# A minibinder at the methionine site of a DUF3164 protein

A methionine on a target helix, near a valine and an isoleucine in loops, marked the site addressed on this DUF3164 family protein. The binder was a helical miniprotein of 89 residues.

Target sequence: MANIIISKKSIVEAASIVSDELREKADLATQTYNEHYKNGTHTKADKANMQAATTKLAYFINNVVNAVEDEKLCSVFYYAIKASKQAPEVFFRDAMTNSYSLEKLVYLVKSIKSGKCTYSVADMSGSRVFALIDMINDEIDTFTNGAVFDLMNEAKKACEIKLDAGYTQANQLINLCERLGLVEKVKGAGSAKAGTQQYRFIKNDFYNYLADAFKA

Starting binder: MSEKQKEVLEYLAKLVRKFGQGEATDSEVDDIGSLVKSILEKGIEDEAMDYLKSLLDDEDYKSLAKLFEALKKDDDLTVLEIREILFNN

Predicted starting complex, target first:
């Protein structure tokens, strides 16, 4: 195992590196749109690509770069990165390819100071991470992806609009938890029927940090 | 419509306005698509669009109406496809 140094300084530096990479992508997409616009050859796809790149950059700056400057917000990234066993810049690059996962982590960061993590229609994807915190607070040892879906569904019933057609959001939360070493798949259990894949919690340092930070 | 449904429609209007300003993230665009699909599945699109008309300027309303028509035909659109549809020009 390579030696990976995780500190506030290395996290701040990694966030700066990844934001520069995102800025280069946003600048290129903007340049492409502007060049095509001047030539009369631009497409709706050019504009869509430019907006996707520029909003991704802004999101990362506002929710990662700015957040890691604060000691308490940075500590969430510290425990997550340490649990992932990745170098900080690798962790952030991977997070940017998995927007659903990043948004859930960011929602935990936003929620750490209040100590409350609840579903919000104003951040439907990110706030679904409430299901992780609820299961930790209820001291759940094992669960299925169907149980996570049900927990998320109960929260959205208050909105009176069905938001999820399937298990995508539940599986994305579980995938994040697997990468962070918080859960593991239970071998050979319940795989023939949808929603029956079993997982169990692993009480690592990040699990214990979350349990303490969001204690009911 | 219930007060909870109105809150969700107000959020949808907020996202559509944010998109019109070029500020909606991929996740926010995905939320727009998911909310439109939910409205269509519940069968309340006419009532919902009447309410949304009071919340959106003409251009944003037209963009959202295009998305409703597109998602009726194909409910499996990517985020980039949704962005393209929402561009009214």
């Amino acid at each position: 195992m390579a030696n990976i140094i995780i500190s506030k300084k290395s996290i701040v530096e990694a966030a700066s590196i990844v934001s520069d990479e995102l800025r280069e992508k946003a600048d290129l997409a903007t340049q492409t749109y502007n060049e095509h616009y001047k030539n009369g050859t631009h497409t709706k796809a050019d504009k869509a690509n430019m907006q996707a790149a520029t909003t991704k950059l802004a999101y990362f700056i506002n929710n990662v770069v700015n957040a890691v400057e604060d000691e308490k917000l940075c500590s969430v990234f510290y425990y997550a990165i340490k649990a992932s066993k990745q170098a900080p810049e690798v962790f952030f690059r991977d997070a940017m390819t998995n927007s659903y996962s990043l948004e859930k982590l960011v929602y935990l960061v936003k929620s750490i100071k209040s100590g409350k993590c609840t579903y919000s229609v104003a951040d439907m994807s990110g706030s679904r991470v409430f299901a992780l915190i609820d299961m930790i607070n209820d001291e759940i040892d094992t669960f299925t992806n169907g149980a996570v879906f049900d927990l998320m569904n109960e929260a959205k019933k208050a909105c009176e609009i069905k938001l999820d057609a399937g298990y995508t959001q539940a599986n994305q939360l579980i995938n994040l938890c697997e990468r962070l070493g918080l859960v593991e798949k239970v071998k050979g259990a319940g795989s023939a029927k949808a929603g029956t894949q079993q997982y169990r919690f692993i009480k690592n340092d990040f699990y214990n940090y979350l349990a303490d930070a969001f204690k009911a | 419509m219930s007060e909870k449904q109105k809150e969700v429609l107000e959020y949808l209007a907020k996202l559509v306005r944010k998109f019109g300003q070029g500020e909606a993230t991929d996740s926010e665009v995905d939320d727009i698509g998911s909310l439109v699909k939910s409205i269509l599945e519940k069968g309340i699109e006419d009532e919902a669009m009447d309410y949304l008309k009071s919340l959106l300027d003409d251009e944003d309303y037209k963009s959202l109406a295009k998305l409703f028509e597109a998602l009726k035909k194909d409910d499996d659109l990517t985020v980039l496809e949704i962005r393209e549809i929402l561009f009214n020009n």

All structures were predicted, and each swap's effect was inferred from the modelled interface rather than measured. Every round began from the parent, the best design up to that point.

At the start, binder helices 1 and 2 lay against that methionine, M124, and target V121, A122 and E160 to K162. Binder S27 and D30 hydrogen-bonded to target E103 and Y100, respectively. Binder helix 5 and the following loop covered the target helix from K44 to A52.

## The K44 helix and the E160 loop

Round 1, K4H/E84I, increased predicted affinity. Binder H4 rested on target E160 as the lysine had, and I84 took over the glutamate's place against target K44 and A45, while binder S38 lost its hydrogen bond to the target K162 backbone. Isoleucine may have suited the alanine and the lysine's hydrocarbon stem, but neither swap was tested alone. Both were carried forward.

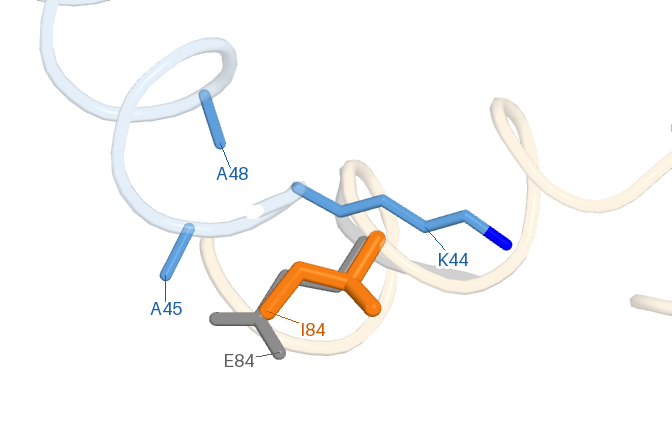
E84I beside target K44, A45 and A48, with the old side chain gray, the new one orange and target residues blue. Each close-up shows one of several predicted models, with close polar atoms joined by dashes; the description keeps to bonds found in a majority of the models.

Round 2 tried Q5H/R83Y/N88D, and the variant was expected to be a far weaker binder. In the parent, R83 had lain across target A48, Q51 and A52, whereas Q5 only grazed target E160 and N88 had no regular partner. The variant could not be placed reliably. Losing the long, flexible arginine was a plausible but unproven cause.

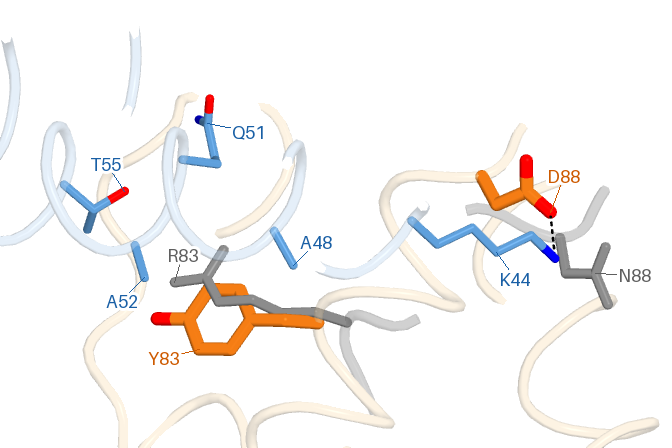
R83Y and N88D with target K44, A48, Q51, A52 and T55.

K42Q, in round 3, left predicted affinity about the same. The lysine had brushed target E160; the glutamine leaned on target K162, and binder S38 regained its backbone hydrogen bond there. These contacts brought no evident benefit, and the parent stayed.

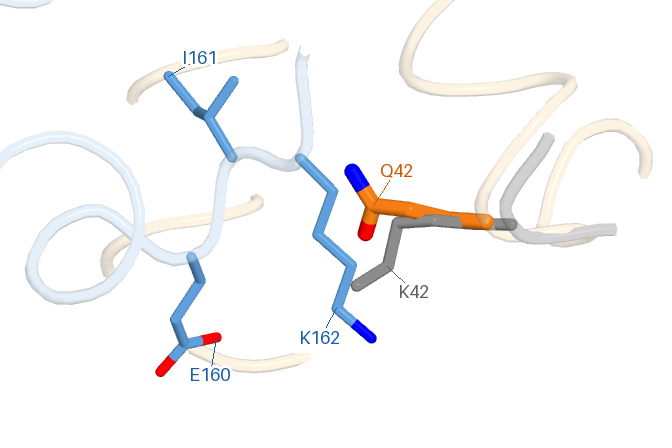
K42Q near target E160, I161 and K162.

In round 4, H4N/D30F/F87D was predicted to be severely damaging. No dependable pose emerged, leaving only the old contacts as clues. Binder H4 had touched target E160, D30 had made a hydrogen bond to target Y100 that phenylalanine could not reproduce, and F87 had covered target K44, K47, A48 and Q51, a broad surface for a small aspartate. Any of these losses could have mattered.

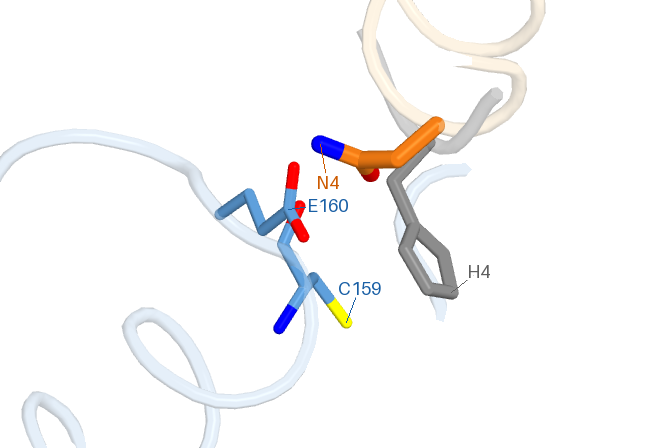
H4N by target C159 and E160, with the variant laid onto the parent's pose.

## Around target V121, Q51 and T55

Predicted affinity fell steeply with Y11F/F19A in round 5. Binder Y11 had sat against target V121 and A122 and hydrogen-bonded to the A122 backbone, while F19 had scarcely reached target Q51. The variant's placement was uncertain. Removing the tyrosine hydroxyl may have cost that bond, or removing the F19 ring may have loosened the binder's own fold.

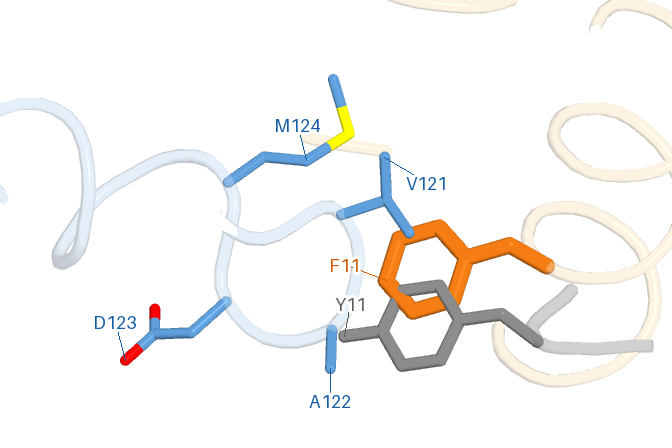
Y11F with target V121, A122, D123 and M124.

Round 6 made the single swap G22Y, which sharply decreased predicted affinity. This binder loop glycine had only skimmed target Q51 and T55, yet with tyrosine no convincing complex formed. The loop perhaps lacked room for a ring, or needed backbone angles that glycine adopts most easily.

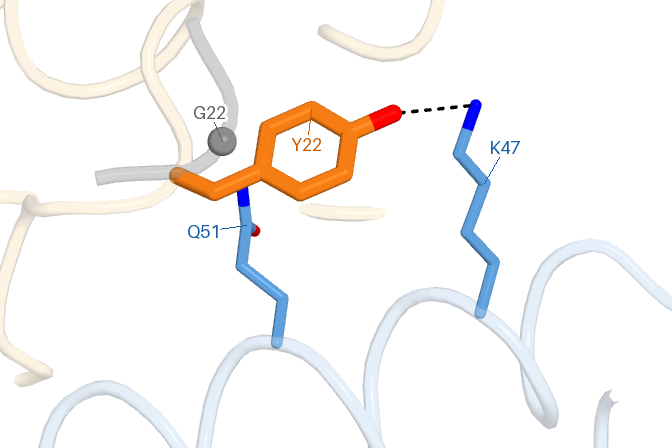
G22Y near target K47 and Q51.

E23D/A24L/R83K followed in round 7 and was expected to give a much weaker binder. Binder E23 and A24 had made glancing contact with target T55, and R83 had spanned target A48, Q51 and A52. Without a trustworthy pose, changes in the loop could not be separated from the loss of arginine's flat guanidinium group.

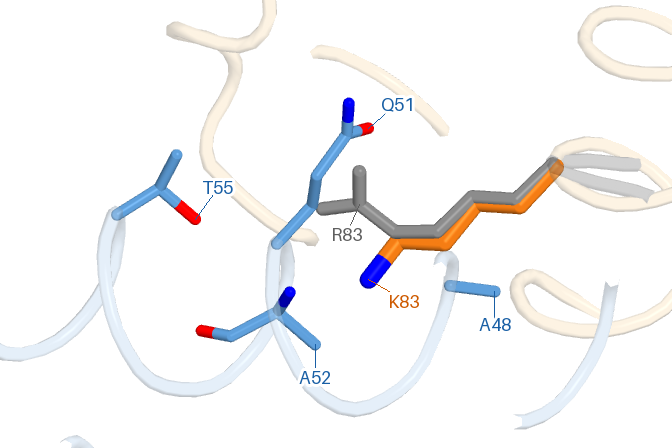
R83K with target A48, Q51, A52 and T55, overlaid on the parent's pose.

Round 8, H4K/D30E/F87R, brought a large decrease in predicted affinity. The binder positions that had met target E160, Y100 and the K44 helix were the same ones changed in round 4, and again the pose was unresolved. Glutamate kept the charge at 30 but lengthened its reach, and arginine at 87 would have put a positive charge near target K44 and K47. Either might have hurt.

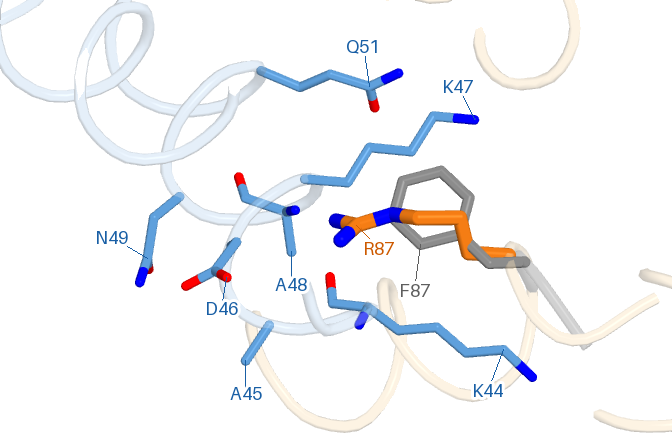
F87R on the parent's pose, beside target K44, K47, A48 and Q51.

## The A48 surface and the M124 patch

L80F was predicted to be advantageous in round 9. The parent's leucine had only lightly touched target A48 and N49, whereas phenylalanine settled onto target A45 and A48. Binder S38 also gained contact with target K162. Alanines leave a shallow nonpolar surface on a helix, which the ring probably covered more fully. This variant became the parent.

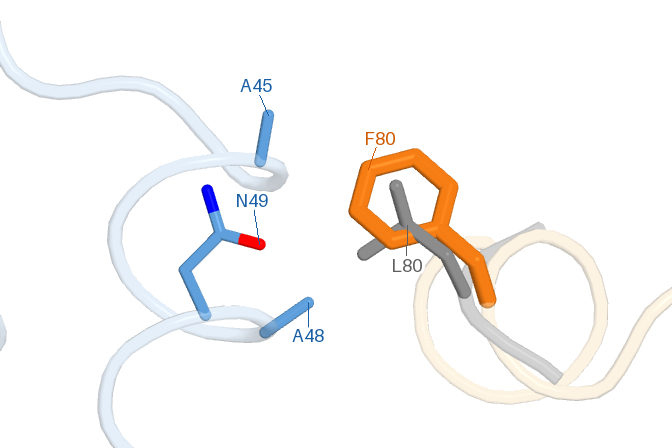
L80F against target A45, A48 and N49.

With H4K/S27E/K42S in round 10, predicted affinity dropped greatly. Binder S27 had hydrogen-bonded to target E103; E27 instead formed salt bridges with target K104 and R128, hydrogen-bonded to S125 and touched Q172. Binder H4, which in this parent bonded to the target A158 backbone and lay on C159 and E160, gave way to a lysine that hardly engaged. S42 found no partner, and binder R83 lost target Q51. Glutamate may have been repelled by E103; whatever the cause, the new salt bridges did not compensate.

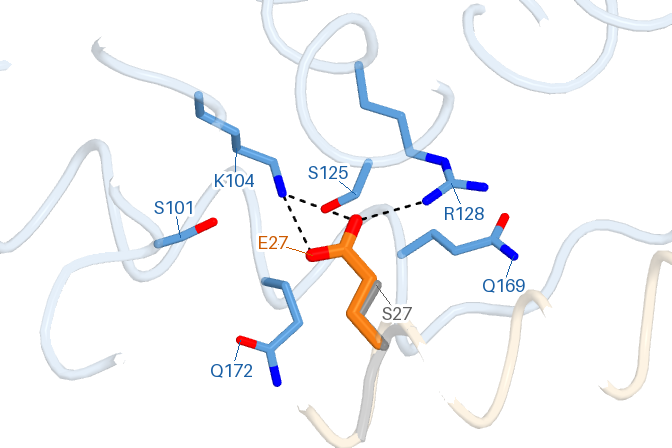
S27E among target K104, S125, R128 and Q172, with the old binder laid onto the new pose.

Round 11 introduced V8M/D26G, for a variant expected to be a weaker binder. M8 reached target V121 as well as the valine's partner, I161, while G26 gave up a faint contact with target A52. The pose shifted, taking binder S2 and H4 off target E160 and Y11 off V121. The longer methionine may have displaced helix 1, or glycine may have destabilized helix 2.

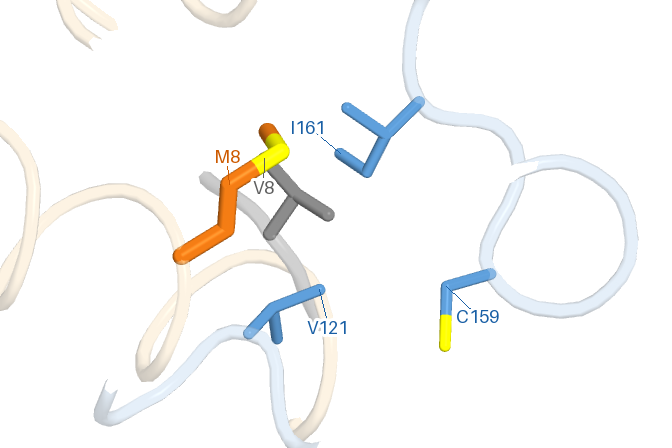
V8M with target V121, C159 and I161.

In round 12, H4K/Y11A/L35F raised predicted affinity. Binder K4 lay against target E160, without the histidine's bond to A158. A11 lost the tyrosine's hydrogen bond to target A122 and barely reached V121, but F35 covered both V121 and M124, where leucine had met only M124. The new ring plausibly took over space vacated by the old one, though no swap was isolated. All three were kept, so the tyrosine removed in round 5 was dispensable, at least in this setting.

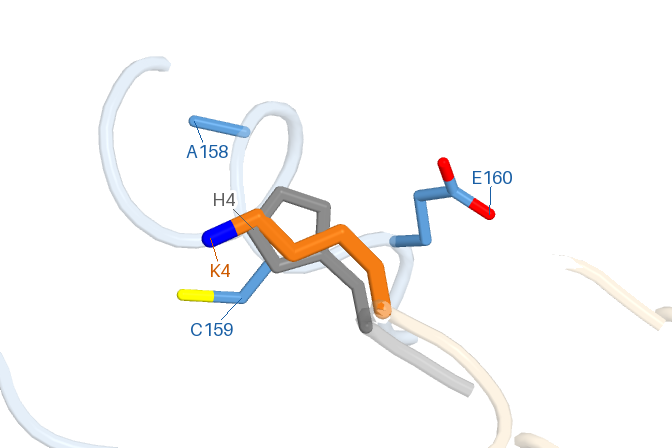
H4K beside target A158, C159 and E160.

## Binder helices 5 and 2 and the loop facing T55

Round 13 combined D26I/F80I/I84R and was predicted to be highly damaging. Binder D26 had just reached target A52, F80 had covered A45 and A48, and I84 had rested on K44. The variant had no reliable pose. Repulsion between R84 and target K44 was one possible cause, and a poor fit of branched isoleucine at 26 or 80 was another.

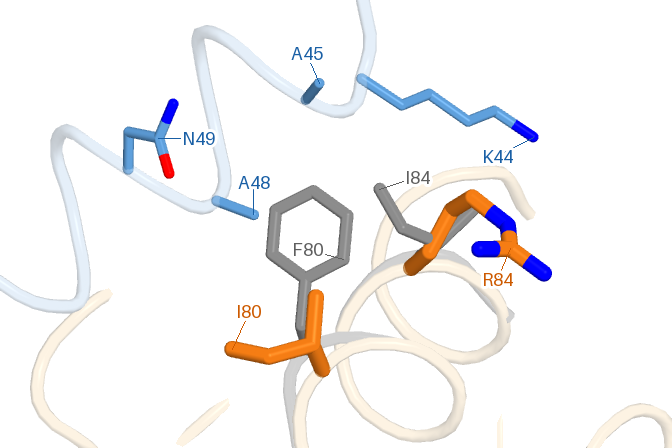
F80I and I84R with target K44, A45, A48 and N49, superimposed on the parent's pose.

The reversal F80L, in round 14, was predicted to be tolerated, with little change either way. Leucine only skirted target A45, A48 and N49, but binder I84 picked up A45 and A11 closed onto target V121. Those gains may have offset the missing ring, whose advantage in round 9 apparently depended on the surrounding sequence. The parent kept F80.

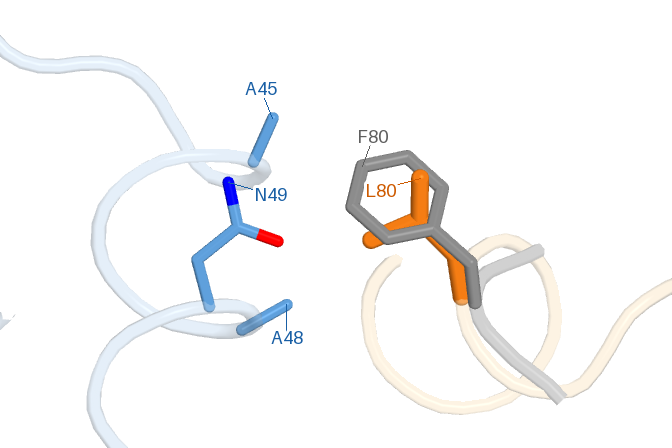
F80L near target A45, A48 and N49.

Predicted affinity decreased in round 15 with V29I/F35I/S38F. Binder position 29 stayed clear of the target, and I35 held M124 but lost V121. F38 spread over target E160, I161 and K162, at the expense of serine's hydrogen bond to the K162 backbone. The added bulk seemingly failed to repay the lost packing or the lost bond.

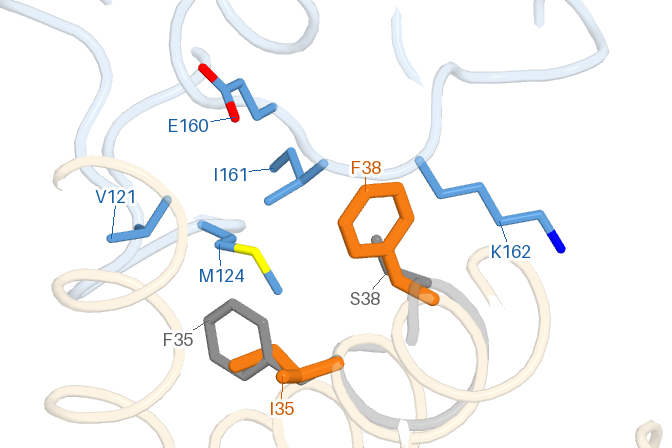
S38F and F35I with target V121, M124, E160, I161 and K162.

Round 16 tested A24L alone, and the result was expected to be a far weaker binder. Where alanine had grazed target T55, leucine made a backbone hydrogen bond to it; binder Q5 gained target E160, and R83 lost Q51. These modest changes did not explain so large a drop. The result did suggest that A24L contributed to the outcome of round 7.

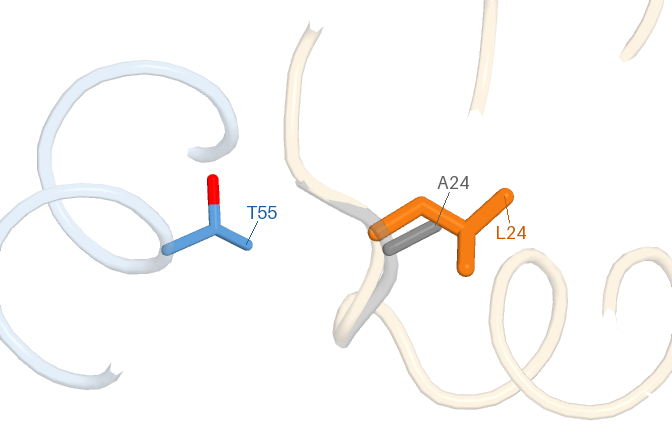
A24L beside target T55.

F80Y, in round 17, left predicted affinity essentially unchanged. Tyrosine covered target A45 and A48 just as phenylalanine had, and its hydroxyl appeared neither to help nor to interfere. The swap was not adopted.

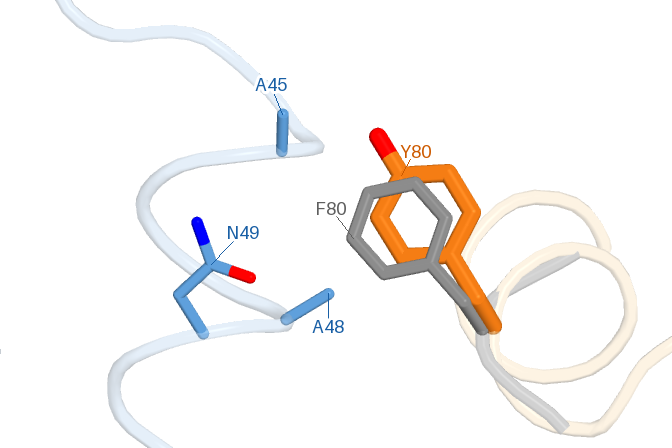
F80Y against target A45, A48 and N49.

## The whole interface

The best design came from round 12 and differed from the start by Y11A/L35F/L80F/E84I. Its interface was modelled with confidence, and it was expected to be a far stronger binder than the starting design.

Final binder: MSEKQKEVLEALAKLVRKFGQGEATDSEVDDIGSFVKSILEKGIEDEAMDYLKSLLDDEDYKSLAKLFEALKKDDDLTVFEIRIILFNN

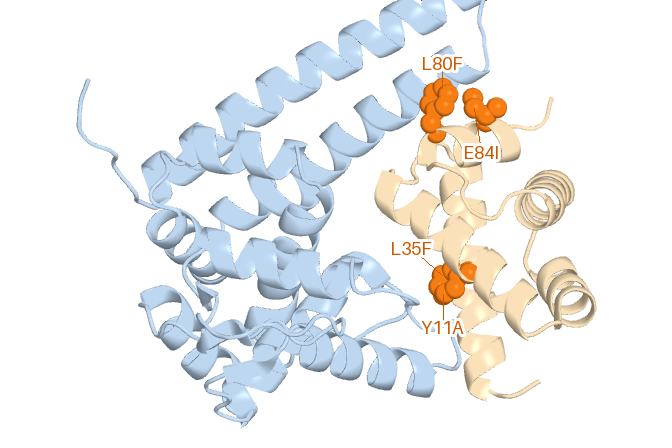
The final complex, with the target pale blue, the binder pale orange and side chains that differ from the start as orange spheres.

The predictions favored nonpolar cover on two target patches. At V121, M124 and I161, that meant an aromatic ring at binder position 35, accompanied by a small residue at 11 and valine at 8. Along the K44 helix, it meant binder R83, I84 and F87, with phenylalanine, tyrosine or leucine comparable at 80 in the final background. Short polar side chains completed the interface: binder S2, S27 and S38 hydrogen-bonded to target E160, E103 and the K162 backbone, respectively.

The clearest thing to avoid was bulk at binder G22 or A24, where single swaps were predicted to be very damaging despite minimal original contact. With less certainty, because the swaps came in groups, the predictions also disfavored replacing binder F19, S27, D30, R83 or F87, and adding positive charge next to target K44 and K47.